Designing a minibinder against a YopX domain protein

Our target is a bacterial protein containing a YopX domain, and the sequence we use may be only one domain of it. The site we are looking at is spread over strands, loops and a helical stretch.

Here is the target: MQKKAIYQKWEPIRLTHKPLYCEAVYDDYEGFRILFKGEDKTSPMLRVSFESVLTYRNIDEGDYMHTLDLIDNESGHPFYIVNNSSLVKWFHKESYGIHEDTIITHYAFYTSNDCIDVLSSFEPKVGWLNK

And here is our starting design, a minibinder of 73 residues: DDRSYMMAIASELFRRERIRRARELRAAGASEAEIADFYAQVKALKEEYRRRVRESGANDALYREIIRRVRAL

A model of the two together, with the target as the first chain:
């Protein structure tokens, strides 16, 4: 398929403590989780938690400039759902189509330091952490 | 801890200055190669700042120096 990717702004929770910075990525027995923080030490961290992921990549923001230029994200909005995703197409090919009957969503988390792409059939849980 | 928050603040500065300057360069007729070179310079400066913060800690003098340098690219 040769259609261009479409980056739809996604706001799963009101993002009141922007801009966000990626603090940590965890992939372990408790699942896949991403922690974000704002610039203010008094603001809570934001956690995105997937029960399971099919694949992910974490790319330094400075190395993702073609994508970032395509989005033209002056506002710095960090989260997207990506339609016509080349990463999803790659995944189906790599896995010999065994997931073709599964709805796979491409979630994008693009901050000023890290650009993270996640493929999952699960909606992530998103929430502000208490101190 | 303070180093991590200073990196967050600086990372946003780099992003905003990159967008502003890239728009100016394109408006002035810069080629894609010239834009790519500019992006490489911004990335290199950000990596230098990250290293210096890790080695020496965050401080106002270093941050002011970095602001001046990124704006001069």
């Amino acid at each position: 398929m040769q259609k261009k990717a479409i980056y739809q702004k996604w706001e799963p929770i009101r993002l009141t403590h922007k801009p966000l910075y990626c603090e940590a990525v965890y992939d372990d027995y408790e699942g896949f989780r991403i922690l974000f923080k704002g610039e203010d030490k008094t603001s809570p961290m934001l956690r995105v938690s997937f029960e399971s992921v099919l694949t992910y990549r974490n790319i330094d923001e400075g190395d993702y400039m073609h994508t970032l230029d395509l989005i033209d994200n002056e506002s710095g909005h960090p989260f997207y759902i990506v339609n016509n995703s080349s990463l999803v197409k790659w995944f189906h090919k790599e896995s010999y189509g065994i997931h073709e009957d599964t709805i796979i969503t491409h979630y994008a988390f693009y901050t000023s330091n890290d650009c993270i792409d996640v493929l999952s059939s699960f909606e992530p849980k998103v929430g502000w952490l208490n101190k | 801890d303070d180093r991590s928050y200073m990196m967050a603040i600086a990372s946003e500065l780099f992003r905003r200055e990159r967008i502003r300057r890239a728009r100016e360069l394109r408006a002035a007729g810069a080629s894609e190669a010239e834009i790519a070179d500019f992006y490489a310079q911004v990335k290199a400066l950000k990596e230098e700042y990250r290293r210096r913060v890790r080695e020496s800690g965050a401080n106002d003098a270093l941050y002011r120096e970095i602001i001046r340098r990124v704006r001069a690219l």

Two binder helices face the site. The first runs from the target's Lys37 to Lys41 segment, past its Tyr21 and Ser112, to its loop around Glu74. The second meets the target between Glu61 and Asp69.

Every structure here, and every verdict on whether binding rises, falls or holds, is computed rather than measured. At each step a script makes three replacements in the working design, meaning the best one so far, and we compare the two.

1. We begin with phenylalanine in place of Ala8, glutamate in place of Ser11 and tyrosine in place of Arg15. Predicted binding is far worse than that of the starting design. Phe8 spreads across the target's Pro19 to Tyr21 and Lys37 to Glu39, while the binder's Ile9 loses touch with Glu39. Tyr15 keeps the hydrogen bond to the backbone of target Asn73. Charge may be the trouble, since we add an acid and remove a base opposite an acidic surface.

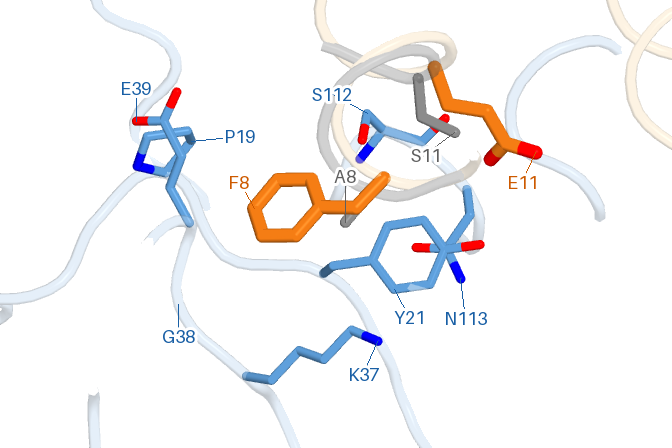
Phenylalanine in place of Ala8 and glutamate in place of Ser11, with old side chains gray, new ones orange, and target residues, including Tyr21 and Asn113, blue. These views use one predicted model apiece and draw its polar contacts as dashes; some don't hold up in repeat predictions, and the text doesn't count them.

2. Next come glutamate in place of Ser4, phenylalanine in place of Ala8 and isoleucine in place of Glu12. The modelled complex is likely looser than with the working design. Ser4's hydrogen bonds to the target's Glu23 and Lys37 disappear, and Glu4 finds no lasting partner. Phe8 this time touches only target Tyr21, as alanine does. Ile12 reaches target Glu39 as well as Pro19, apparently too little to compensate.

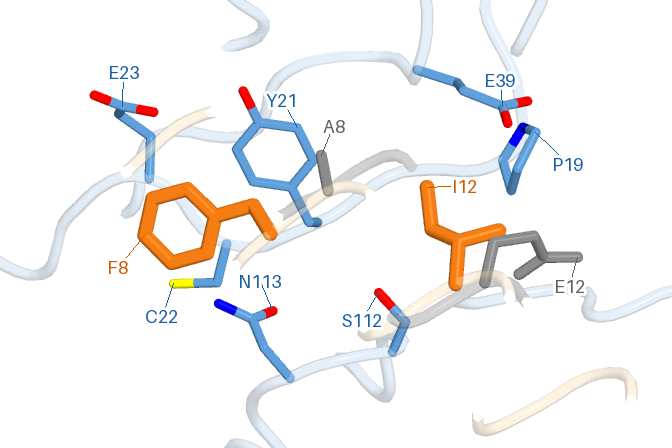
Phenylalanine in place of Ala8 and isoleucine in place of Glu12, beside target Pro19, Tyr21 and Glu39.

3. Now take valine in place of Ala8, methionine in place of Arg18 and asparagine in place of Arg23. Relative to the working design, these make the predicted interaction much weaker. The variant cannot be placed reliably, so we have only the old contacts to go on. Arg18 pairs with target Glu61, and Arg23 with target Asp72 and Glu74. Neutral side chains cannot form those salt bridges, which plausibly contributes.

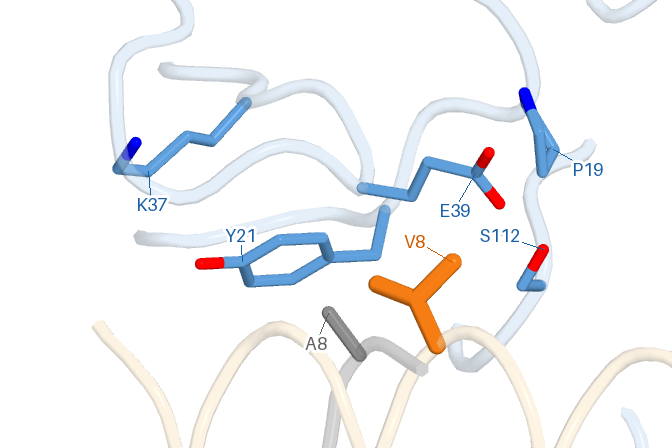
Valine in place of Ala8, with target Pro19, Tyr21 and Lys37.

4. We try leucine in place of Asp2, glutamine in place of Met7 and aspartate in place of Glu12. Applied to the working design, this set is computed to disfavor binding strongly. Position 2 gives up its salt bridge to target Lys41, and position 7 its faint contact with target Tyr21. The shorter Asp12 rests against the target's Pro19 and Tyr21 but brings its charge close to Glu39, where repulsion seems likely.

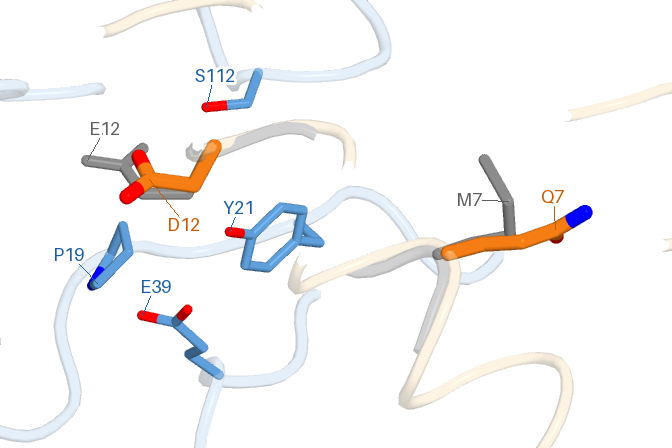
Aspartate in place of Glu12 and glutamine in place of Met7, with target Pro19, Tyr21 and Glu39.

5. Here we have tyrosine in place of Met7, proline in place of Ser11 and lysine in place of Arg23. What they produce is weaker predicted binding. Tyr7 settles against target Tyr21, but Lys23 holds only target Glu74, letting go of Asp72, and the binder's Asp2 loses its bridge to target Lys41. Pro11 touches the target's Ser112 and Asn113, though it may strain the helix at this position.

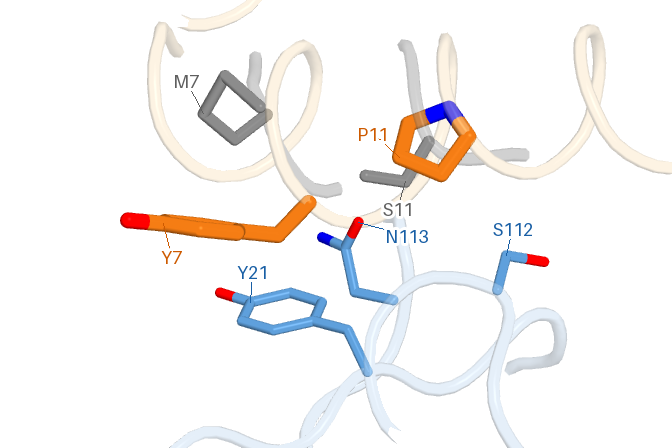
Proline in place of Ser11 and tyrosine in place of Met7, beside target Tyr21, Ser112 and Asn113.

6. Consider leucine in place of Ala8, phenylalanine in place of Arg15 and tryptophan in place of Arg23. Binding is expected to be far worse than that of the working design. Leu8 stays on target Tyr21. Phe15 leans on target Ser112 but cannot make arginine's hydrogen bond to the Asn73 backbone, and Trp23 offers no steady contact in exchange for the salt bridges. The target's Asp72 to Glu74 loop seems to prefer positively charged partners.

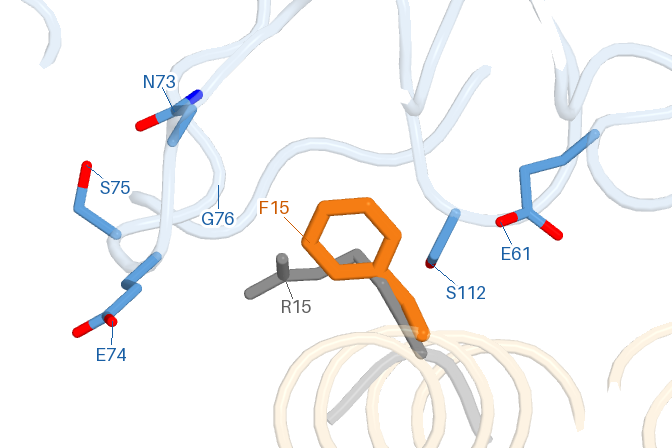
Phenylalanine in place of Arg15, with target Asn73, Glu74 and Ser112.

7. This step puts phenylalanine in place of Ala8, histidine in place of Arg15 and tyrosine in place of Ile19. By prediction, the complex is likely looser than with the working design. Yet Phe8 lies broadly over the target around Tyr21, and both His15 and Tyr19 hydrogen-bond to the target backbone at Asn73 and Glu74. Those gains do not explain the result. The loss of Arg15's charge, or of Arg23's bridge to target Asp72, might.

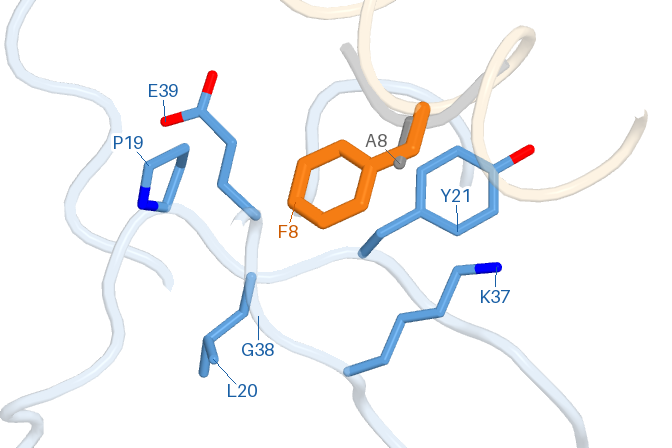
Phenylalanine in place of Ala8, among target Pro19 to Tyr21 and Lys37 to Glu39.

8. We turn to leucine in place of Arg15, glutamine in place of Arg18 and methionine in place of Lys46. Compared with the working design, the computed interaction becomes much weaker, and no trustworthy bound arrangement emerges. In the working design, Arg18 and Lys46 both pair with target Glu61, while Arg15 bonds to the backbone of target Asn73. Neutralizing them together probably removes much of the attraction to this region.

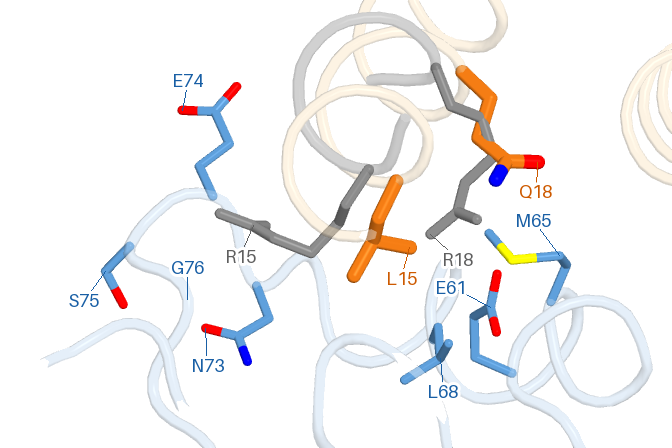
Leucine in place of Arg15 and glutamine in place of Arg18, with target Glu61, Met65 and Asn73.

9. Next are serine in place of Asp1, arginine in place of Tyr5 and aspartate in place of Ala8. Applied to the working design, they are predicted to favor binding, and we carry all three forward. Where tyrosine simply lies along the target's loop, Arg5 hydrogen-bonds to its backbone at Gly38 and Glu39. Asp8 keeps the contact with target Tyr21, adding a salt bridge to Lys37 and a hydrogen bond to Asn113. The binder's Ser11 also gains hydrogen bonds to target Ser112 and Asn113, while Ser1 has no regular partner. These polar links may account for the gain, but we cannot credit any one replacement.

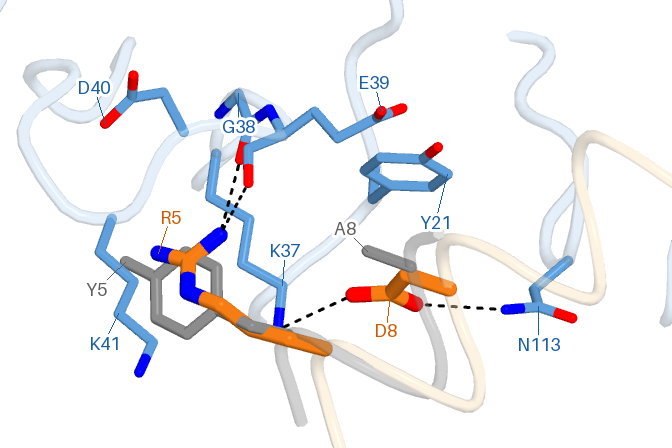
Arginine in place of Tyr5 and aspartate in place of Ala8, beside target Tyr21, Lys37, Gly38 and Glu39.

10. On this new working design, we put tryptophan in place of Arg5, threonine in place of Ser11 and serine in place of Lys46. What we get is much weaker modelled binding. Trp5 covers the target from Lys37 to Lys41 without arginine's hydrogen bonds. Thr11 keeps its bond to target Ser112 but not to Asn113, and Ser46, presumably too short, replaces none of lysine's links to target Glu61 and Ser112.

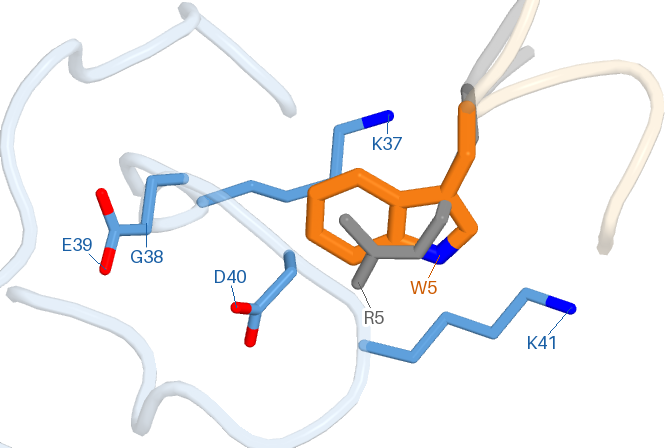
Tryptophan in place of Arg5, along target Lys37 to Lys41.

11. Now we have alanine in place of Asp2, leucine in place of Asp8 and glutamate in place of Ile19. Computed binding is far worse than that of the working design. The salt bridges to the target's Lys41 and Lys37 go, although Leu8 still sits on target Tyr21. Position 19 trades its contact with target Glu74 for a negative charge near target Asp69. That repulsion is a reasonable suspect, though it is not tested alone.

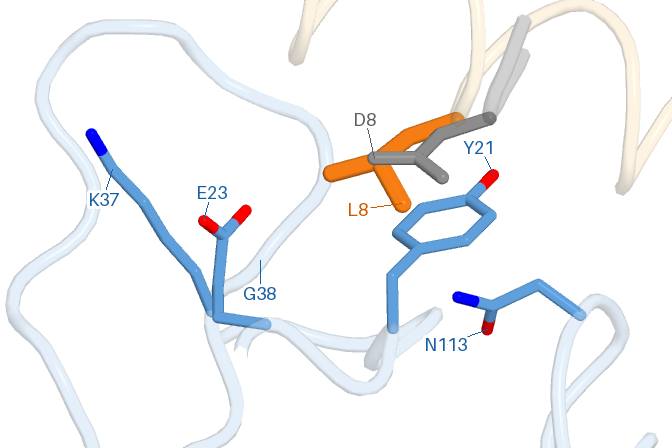
Leucine in place of Asp8, with target Tyr21, Lys37 and Asn113.

12. Take methionine in place of Arg5, isoleucine in place of Arg23 and glutamate in place of Lys43. Relative to the working design, they make the expected interaction much weaker. We have no dependable picture of this complex. We can infer that Arg5's bonds to the target backbone and Arg23's salt bridges are forfeited, and that Glu43 would repel target Asp63, the very residue that lysine pairs with.

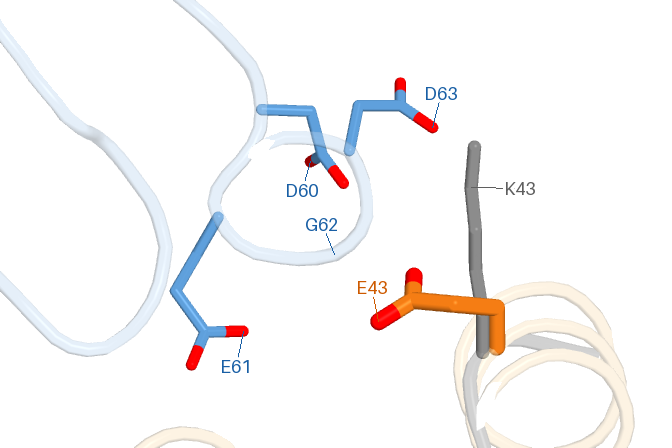
Glutamate in place of Lys43, laid onto the working design's pose beside target Asp60 to Asp63.

13. This time it is tyrosine in place of Asp2, glutamate in place of Asp8 and asparagine in place of Arg26. In the model, these replacements strongly disfavor binding. Tyr2 and Asn26 lose the salt bridges to target Lys41 and Asp69, respectively. Notice that Glu8, only one carbon longer than aspartate, no longer pairs with target Lys37 and lies near target Glu23 instead. Keeping a charge does not guarantee keeping its partner.

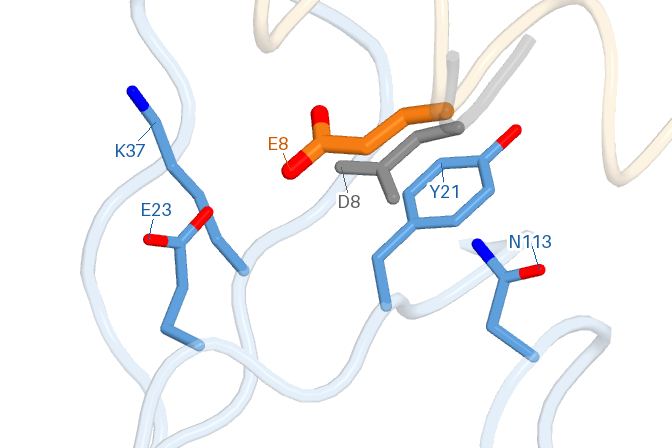
Glutamate in place of Asp8, with target Tyr21, Glu23 and Lys37.

14. We move to isoleucine in place of Arg5, glycine in place of Asp8 and aspartate in place of Arg15. What they produce is far weaker predicted binding, with the binder's position left uncertain. Both arginines hydrogen-bond to target backbone in the working design, and neither new side chain can donate such bonds. Asp15 would also face an acidic loop, and glycine cannot pair with target Lys37.

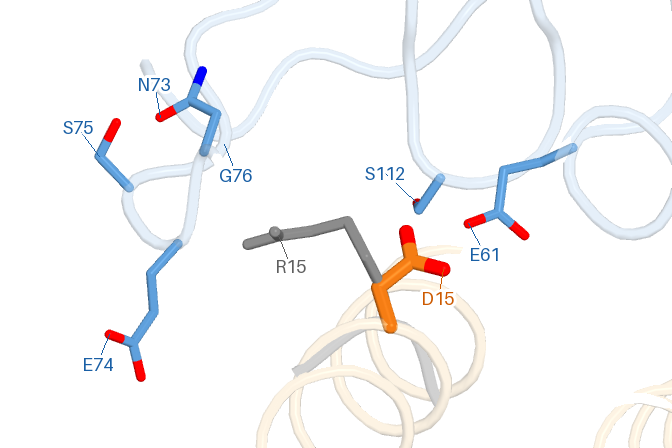
Aspartate in place of Arg15, laid onto the working design's pose near target Asn73, Glu74 and Ser112.

15. Here come leucine in place of Arg16, tyrosine in place of Val42 and aspartate in place of Glu47. What this set produces is tighter predicted binding, and it becomes the working design. None of the old side chains engages the target steadily. Now Leu16 rests on target Glu74, and Tyr42 both lies against target Glu61 and hydrogen-bonds to it. Target Asp72 switches partners from the binder's Arg23 to its Arg18. Asp47 sits near the like charge of target Asp60, so the broader interface perhaps outweighs a local cost.

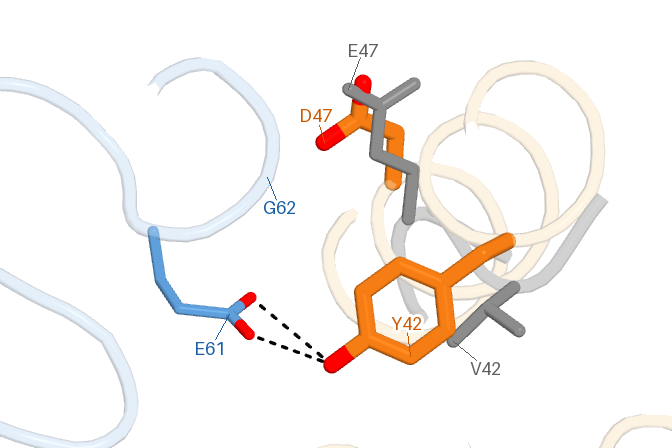
Tyrosine in place of Val42 and aspartate in place of Glu47, with target Glu61 and Gly62.

16. We then try tyrosine in place of Ile9, asparagine in place of Arg26 and tryptophan in place of Tyr39. Modelled binding is far worse than that of the working design. Tyr9 still touches target Glu39, and Trp39 preserves the contacts with target Met65 and Asp69 while adding Leu68. Asn26, however, loses the salt bridge to Asp69, as in step 13, which makes it a plausible cause. The binder's Leu16 also slips off target Glu74.

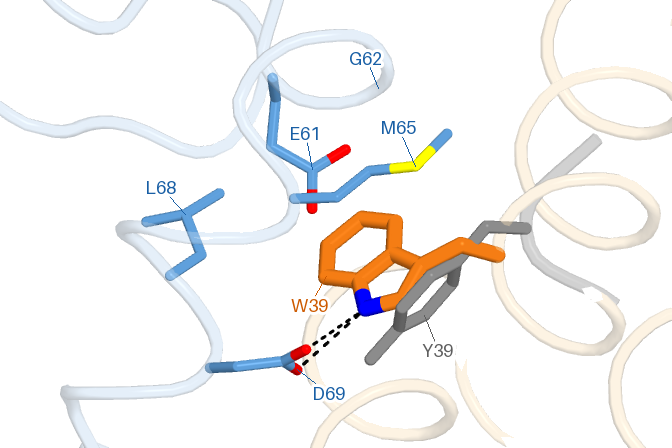
Tryptophan in place of Tyr39, beside target Met65, Leu68 and Asp69.

17. Now consider isoleucine in place of Met7, leucine in place of Asp8 and proline in place of Leu13. The predicted complex is likely tighter than with the working design, so we keep these. Leu8 lies against target Tyr21 and Asn113, giving up the bridge to Lys37. Ile7 only grazes the target, and Pro13, like the leucine before it, makes no lasting contact. Elsewhere, Arg15 gains a salt bridge to target Asp72, and Glu12's backbone bonds to target Ser112. Proline may subtly reshape the helix, but the contacts do not settle the cause. Remember that Leu8 also appears in step 11, with the opposite outcome.

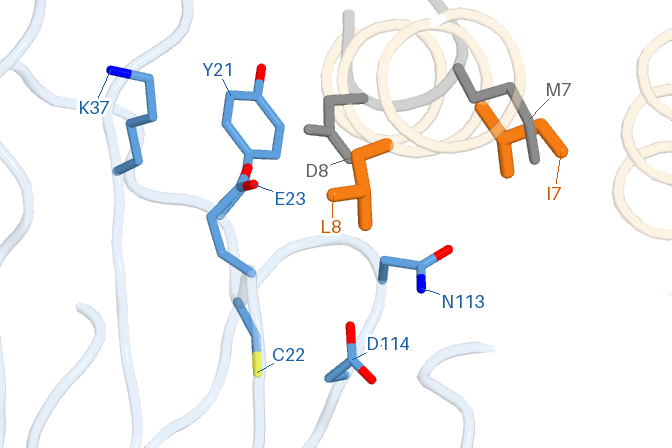
Leucine in place of Asp8 and isoleucine in place of Met7, with target Tyr21, Lys37 and Asn113.

Our best design therefore combines steps 9, 15 and 17. It is predicted to bind far better than the start, and its interface is modelled with confidence.

Here is its sequence: SDRSRMILIASEPFRLERIRRARELRAAGASEAEIADFYAQYKALKDEYRRRVRESGANDALYREIIRRVRAL

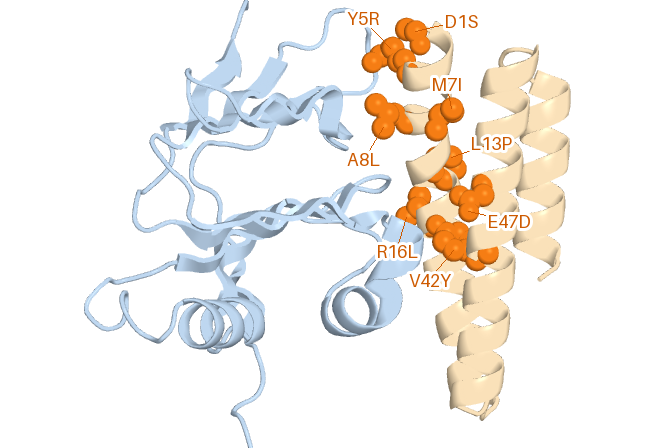
The whole final complex, with the target pale blue, the binder pale orange and the side chains that differ from the start as orange spheres.

So what does this target want? Above all, the predictions favor long, positively charged side chains facing its acidic stretch from Asp60 to Glu74. On the binder's first helix these are Arg15, Arg18, Arg23 and Arg26, and on the second, Lys43, Lys46 and Arg50. They also favor arginine at binder position 5, reaching target Glu23 and the Glu39 backbone.

Around those charges, the favored binder has tyrosines at 39 and 42 that combine packing with hydrogen bonds to target acids, a small polar serine at 11, and aliphatic side chains at 9, 16 and 19. Its Glu12 lies against target Pro19 and Tyr21. Binder position 8 can take aspartate or leucine, depending on what accompanies it.

The predictions argue against removing the interface's positive charges, placing acids at binder positions 15, 19 or 43, and exchanging hydrogen bonds for aromatic bulk. Since the replacements always come in groups, treat each preference as an inference from the overall pattern.